Interviewer: The target is the autoproteolytic subunit of translesion error-prone DNA polymerase V, from Gammaproteobacteria, possibly just one domain of it.

Its sequence is: MKHISLVQPDIQRVSSTQPFFGDLIPCGFPLPSEGIEDQPLDLHNYCVKRPSSTFFIRCDGLSMIDAGIAPRDLLVVDCSIRPEHGAIVVARVDGEFTVKKLQLRPFPALIPMNPDFPVIEVEPELLEIFGVVTFSIRDCLHVSA

The starting design, an 89-residue minibinder, is: SGYVSPEEMNDKFMKHLSEFFAFMFKNGGESILSKEDKQKLMSLMIRNPQLLRDANEEEDPEKKNKLGKEMKKVLEELLELIEKVKAQQ

Folding the sequences together gives this model.
């Protein structure tokens, strides 16, 4: 059975910033950017706009792999955002939280981003959404391909 | 007056939820919840943000206050659940 761990951000943490370069770096040919460093980045503040409405989730599974969400990715979930068509959401399905793409048109459904998983059609009044996924953070030291 | 702020209710809900998660981690994790209590907790975690999102879009102060009062009821249900689970420990 899938297990979701929910952790609310520590709102009393000390801010910590790191250098941020906003220019895109082409994959396959690393060319040093001439760009001047943008404003220093505190990754927590970048990802967590509303700490009292934000959770971190680590989930396991392959149902969202085609959306670029891999097993053990860290998801940032904002519960204050109204879910719109096409949003990646955390929803309750069969008594468990799961991550799916929200379809509102032509009919309400929860769409896995993996063809090996079923589309879940849901009556609008039975749609149970905890929050909207805003970021996916991957530990690339553990990616095998 | 009798105004109940949705933002204040959400802040309280999330504070108590966060403290309860900390309590659970120290006392065996979610295994201290029965299946029924787990589903009730999940229901509250779904209902509170839905009410908050509705309240954030509501411009009528009377309707916004009604949503705040519904959120207060959800908060009270959370607190009752927390007390029940803690009493079983």

How does it sit?

Designer: The structures are modeled, so every effect on binding is a prediction too. On the binder's first helix, M14 and L17 rest against target F55, and F21 against target L6. On its second helix, M42, M45 and I46 gather around target F97, while P49, L52 and R53 follow the target loop from C79 to P83. Binder K38 forms a salt bridge with target E96, and binder D54 and E57 with target R82.

Interviewer: True or false: D11→N with P49→R would favor binding.

Designer: False; binding is predicted to suffer greatly, and no reliable pose emerges. Binder D11 hydrogen-bonds to target S52, which asparagine could also do. Binder P49 lies against target C79, where a long, charged arginine may not fit, though the changes aren't separated.

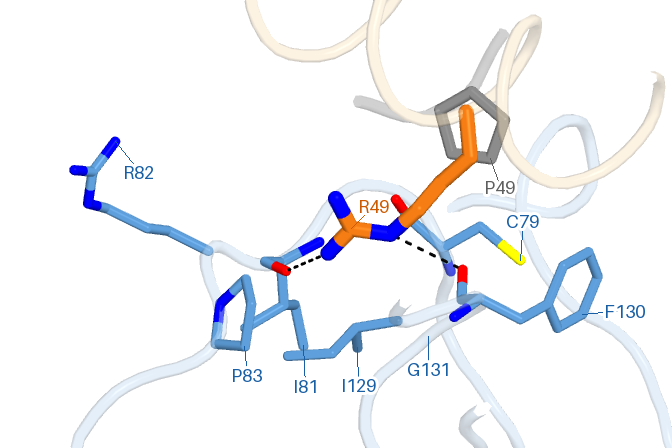
P49→R near target C79 and F130, with the old side chain gray, the new one orange and target residues blue. Each close-up shows one of several predicted models, with close polar atoms joined by dashes; the text counts only contacts that most of the models share.

Interviewer: Could E30→D, M45→L, I46→L and E57→D cost the binder some grip?

Designer: Yes, the predicted grip loosens. Binder L45 keeps target F97 and F130 but loses L6, perhaps lacking methionine's reach. Binder L46 adds target I129 and F130, D57 still pairs with target R82, and loop position 30 hardly participates. Elsewhere, binder K38 loses its salt bridge. The starting design remains the parent sequence, the one each candidate builds on and is compared with.

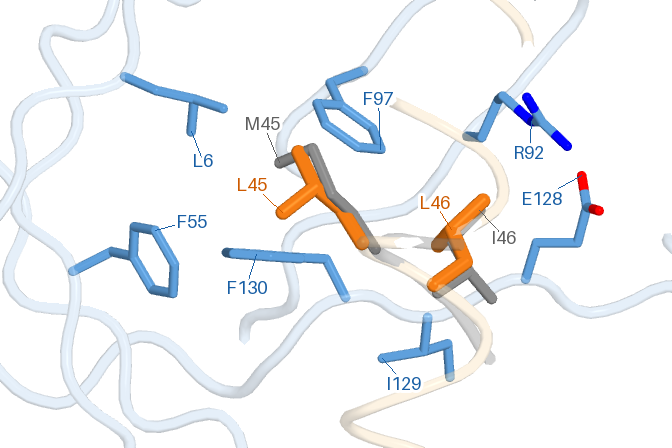
I46→L and M45→L among target L6, R92, F97 and F130.

Interviewer: Tag the K38→G, Q50→M candidate: better, worse or tie.

Designer: Far worse in the prediction, with no dependable placement. Glycine removes binder K38's salt bridge to target E96 and tends to destabilize helices. Binder Q50 has no lasting contact to lose, so I suspect the glycine more.

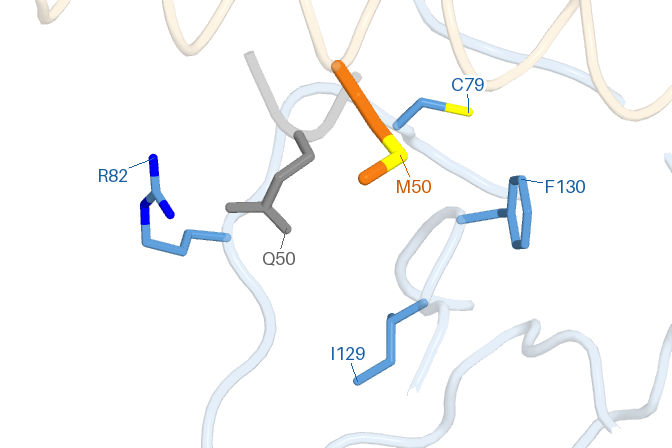
Q50→M near target C79, R82, I129 and F130.

Interviewer: Is N10→D, M14→I, F21→E and R53→F an upgrade?

Designer: No, a large predicted downgrade, without a settled pose. In the parent sequence, N10 only brushes the target, M14 and F21 make hydrophobic contacts, and R53 hydrogen-bonds to the backbone of target C79 and I129. Phenylalanine's ring cannot make those bonds, and glutamate brings charge toward target L6. Either could be costly.

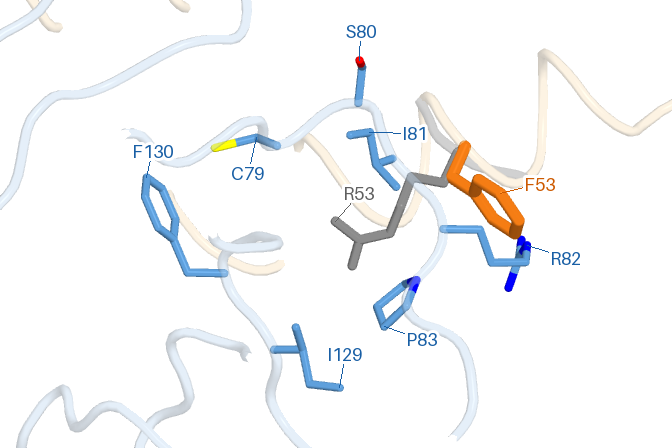
R53→F, overlaid on the parent's pose, beside target C79, P83 and I129.

Interviewer: True or false: E30→Q with M45→G would help binding.

Designer: False; the model strongly disfavors it and finds no trustworthy pose. Binder E30 merely grazes target H3, but M45 nestles among target L6, F97 and F130. Glycine probably leaves that hydrophobic patch uncovered.

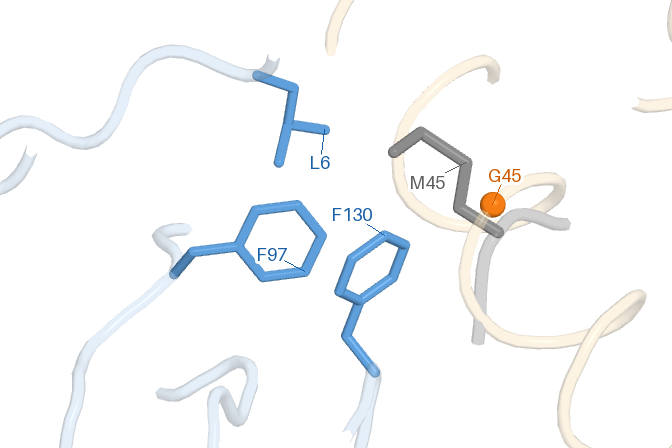
M45→G beside target L6, F97 and F130.

Interviewer: Could I46→V with L52→K weaken the hold?

Designer: Yes, the modeled hold weakens. Binder V46 keeps isoleucine's neighbors, target R92, F97 and E128, but K52 gives up leucine's contact with target S80. Binder S43 also loses its hydrogen bond to target R92. A smaller side chain at 46 and a charged one at 52 may both contribute.

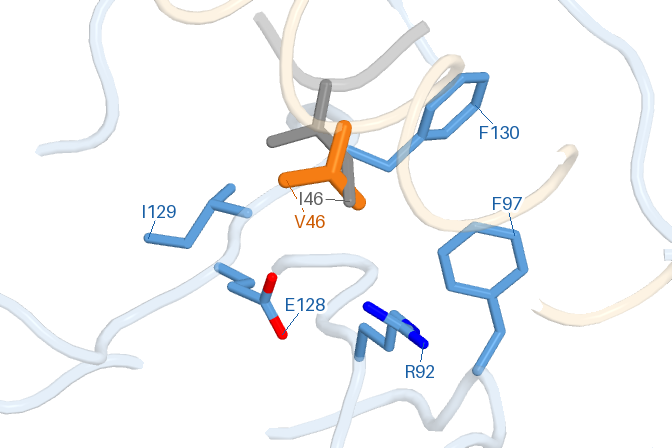
I46→V beside target R92, F97 and E128.

Interviewer: Better, worse or tie for I46→S with E57→W?

Designer: Much worse, as computed, and the pose is uncertain. Small, polar serine replaces the binder's hydrophobic cover over target F97, while tryptophan cannot keep the salt bridge to target R82. The result could reflect either loss.

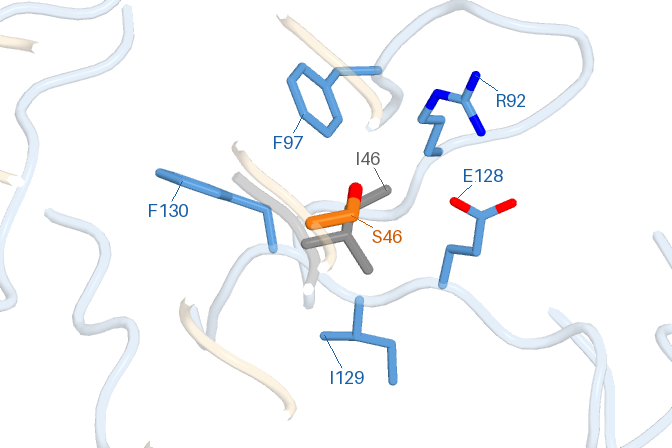
I46→S near target R92, F97 and F130.

Interviewer: Does L52→N with R53→K make an upgrade?

Designer: No, a steep predicted downgrade, with no convincing pose. Asparagine replaces the leucine lying against target S80. Lysine keeps the charge at binder position 53 but lacks arginine's broad guanidinium group, which can reach several backbone carbonyls at once. Charge alone may be insufficient there.

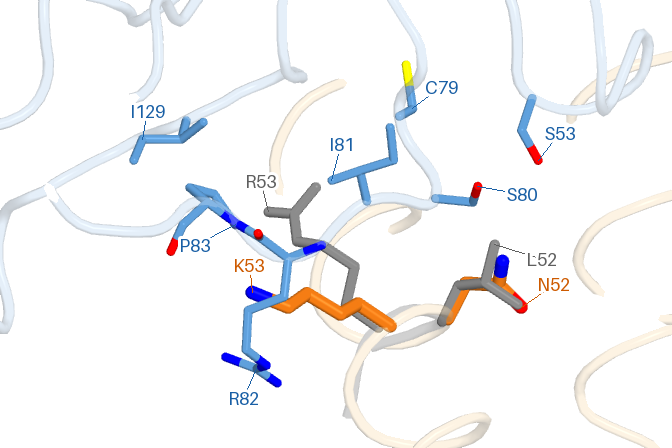
R53→K and L52→N, overlaid on the parent's pose, near target C79, S80 and I129.

Interviewer: True or false: E30→Y, I46→V, P49→R and R53→T together would favor binding.

Designer: False; predicted binding falls sharply and the placement is unreliable. Binder position 30 is peripheral, but the others all touch the target. Threonine is probably too short for R53's backbone bonds, and arginine at 49 may crowd target C79. Blame cannot be assigned.

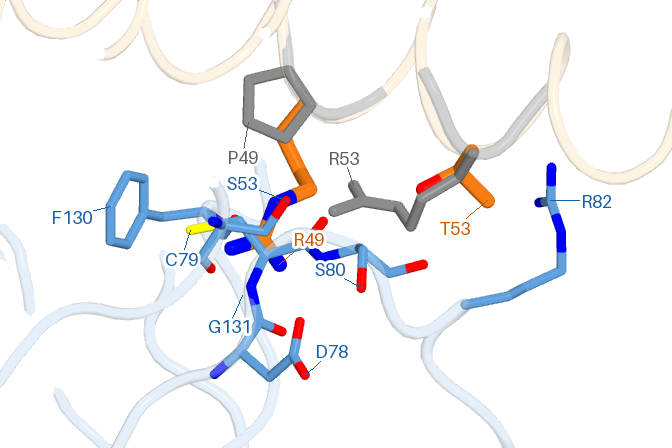
R53→T and P49→R, overlaid on the parent's pose, near target C79, R82 and F130.

Interviewer: Could M45→F with L52→F loosen the grip?

Designer: Yes, greatly, in the model, which cannot settle on a pose. Both positions stay hydrophobic, but rigid rings may not fit where binder M45 meets target F97 and F130, or where L52 meets target S80.

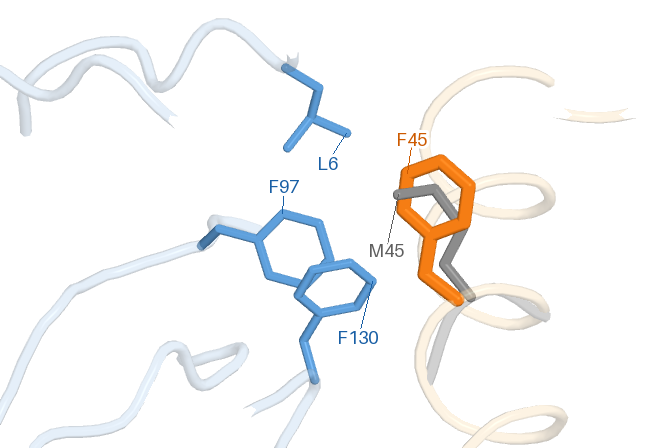
M45→F among target L6, F97 and F130.

Interviewer: How would you tag N48→H with E57→D?

Designer: Better, by prediction, and both changes enter the parent sequence. Binder position 48 has no stable contact before or after, and the shorter D57 retains the salt bridge to target R82. Binder I46 trades target R92 for I129 and F130, while D11 loses its bond to target S52. That suggests a small shift in seating, though neither change earns the credit alone.

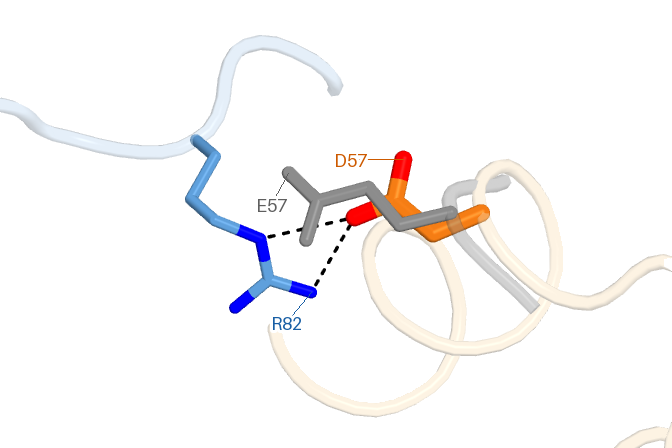
E57→D beside target R82.

Interviewer: Is S43→V with P49→K an upgrade?

Designer: No, a major predicted downgrade, lacking a credible pose. Valine has no hydroxyl for binder S43's hydrogen bond to target R92. Binder P49 now sits against target C79 and F130, a spot that may suit lysine as poorly as arginine.

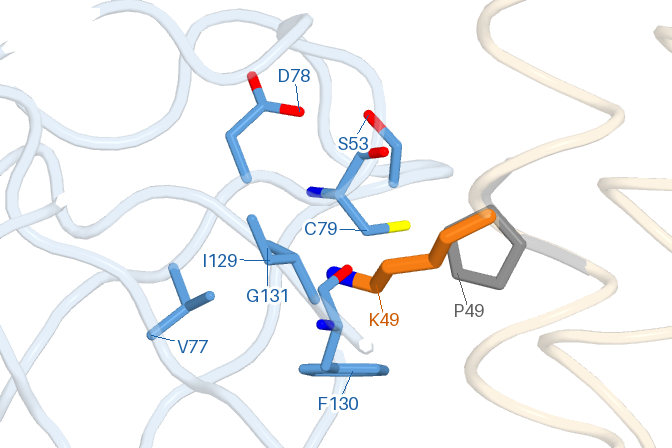
P49→K, overlaid on the parent's pose, near target C79 and F130.

Interviewer: True or false: D11→L, S31→A, Q50→E and E70→K would favor binding.

Designer: True, in the prediction, and all four carry forward. Binder L11 skims target P9 as well as S52, and position 50 swaps a glancing contact with target R82 for one with L127. Binder positions 31 and 70 make no persistent contact. These faint differences don't explain the gain.

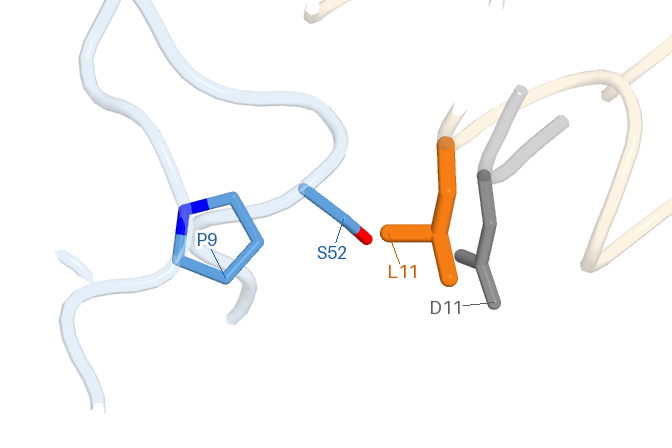
D11→L near target P9 and S52.

Interviewer: Could F21→L with P49→G cost some grip?

Designer: No, the predicted grip stays about the same, and the parent sequence stands. Binder F21, now against target M1 and I4, becomes a leucine against target L6, so hydrophobic contact continues. Binder G49 loses target F130 and only grazes C79. Both seem tolerated, though their effects could offset each other.

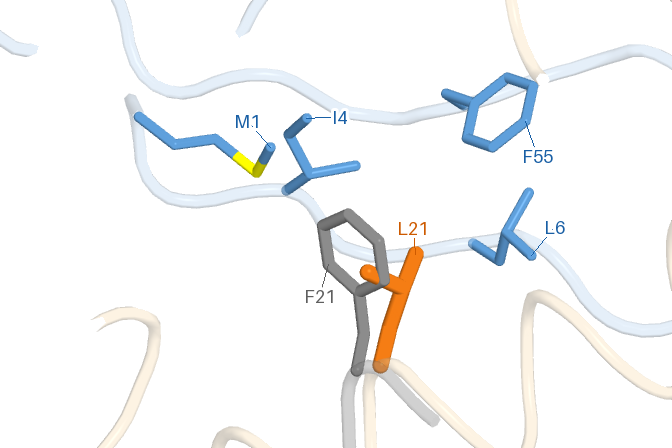
F21→L near target M1, I4 and L6.

Interviewer: Tag L11→M with L41→F: better, worse or tie.

Designer: Worse, as modeled. Binder M11 loses a light touch on target P9, and F41 loses one on target M1. Binder Q39 also drops a hydrogen bond to target R92, so the cost may be indirect.

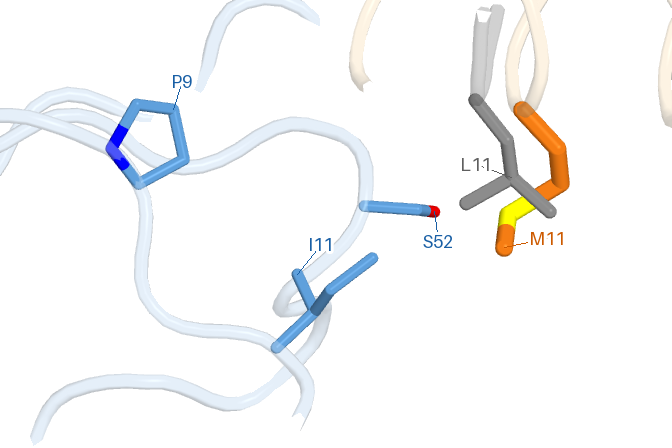
L11→M near target P9 and S52.

Interviewer: Is K40→L with P49→A an upgrade?

Designer: Yes, a predicted upgrade, and both join the parent sequence. Binder position 40 has no regular target contact either way. Binder A49 keeps proline's contacts with target C79 and F130, and alanine generally suits a helix better. That is a plausible reason, but L40 may contribute too.

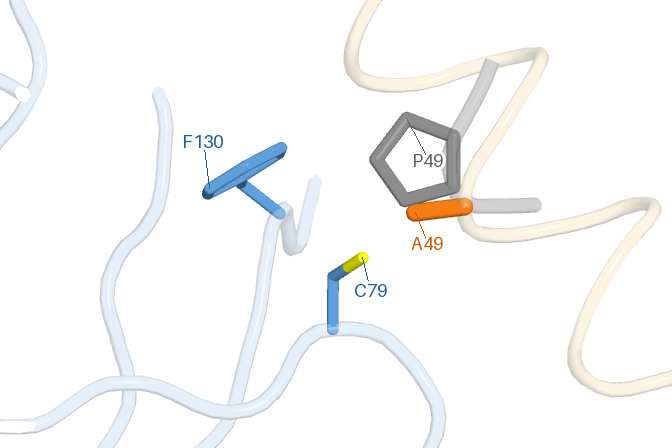
P49→A beside target C79 and F130.

Interviewer: True or false: E50→Q with R53→M would favor binding.

Designer: False; it is predicted to hurt badly. Binder position 50 still just brushes target L127. Binder M53 keeps arginine's contacts along target S80 to P83 but loses the hydrogen bonds to target C79, R82, I129 and F130. Filling the space is apparently not enough without those bonds.

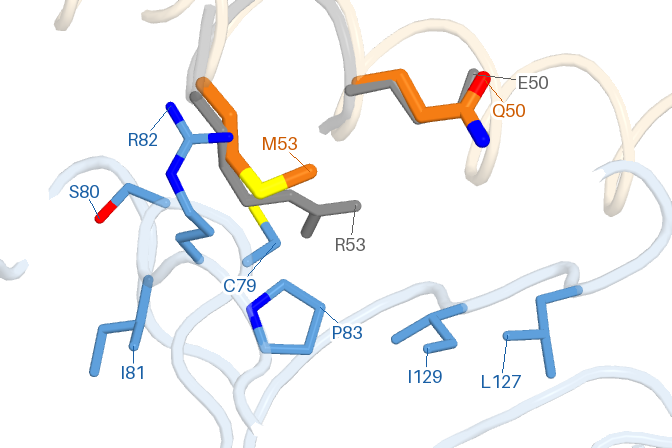
R53→M and E50→Q near target C79, R82, L127 and I129.

Interviewer: Which design comes out best overall?

Designer: The one carrying D11→L, S31→A, K40→L, N48→H, P49→A, Q50→E, E57→D and E70→K. It is predicted to bind far better than the start, with a confidently modeled interface.

Its sequence is: SGYVSPEEMNLKFMKHLSEFFAFMFKNGGEAILSKEDKQLLMSLMIRHAELLRDANDEEDPEKKNKLGKKMKKVLEELLELIEKVKAQQ

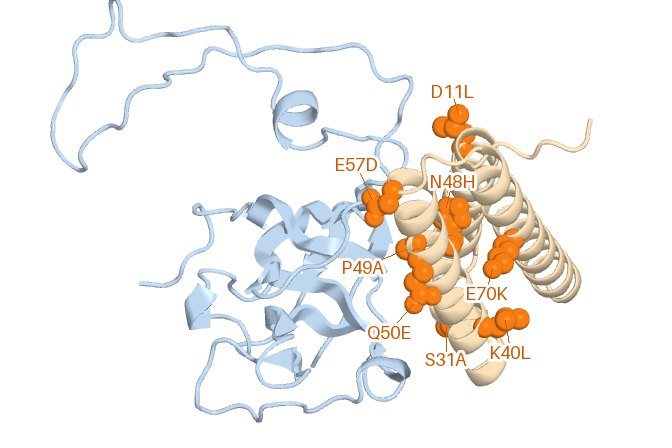
The whole final complex, with the target pale blue, the binder pale orange and side chains that differ from the start as orange spheres.

Interviewer: What does this target want from a binder?

Designer: The predictions favor hydrophobic cover over target F97 and F130, supplied by binder M42, M45 and I46, with M14 and L17 against target F55 and phenylalanine or leucine at 21 near target L6. They favor arginine at binder position 53 for bonding to the target backbone, leucine at 52, and a small residue, especially alanine, at 49. Around these, the best design keeps binder D54 and D57 paired with target R82, K38 with target E96, and Q39 and S43 hydrogen-bonded to target R92.

Since the changes come in groups, each single preference is an inference. The predictions argue against long, positively charged side chains at binder position 49, glycine or a bulky ring at 45, small polar residues at 46, and any replacement that gives up R53's hydrogen bonds.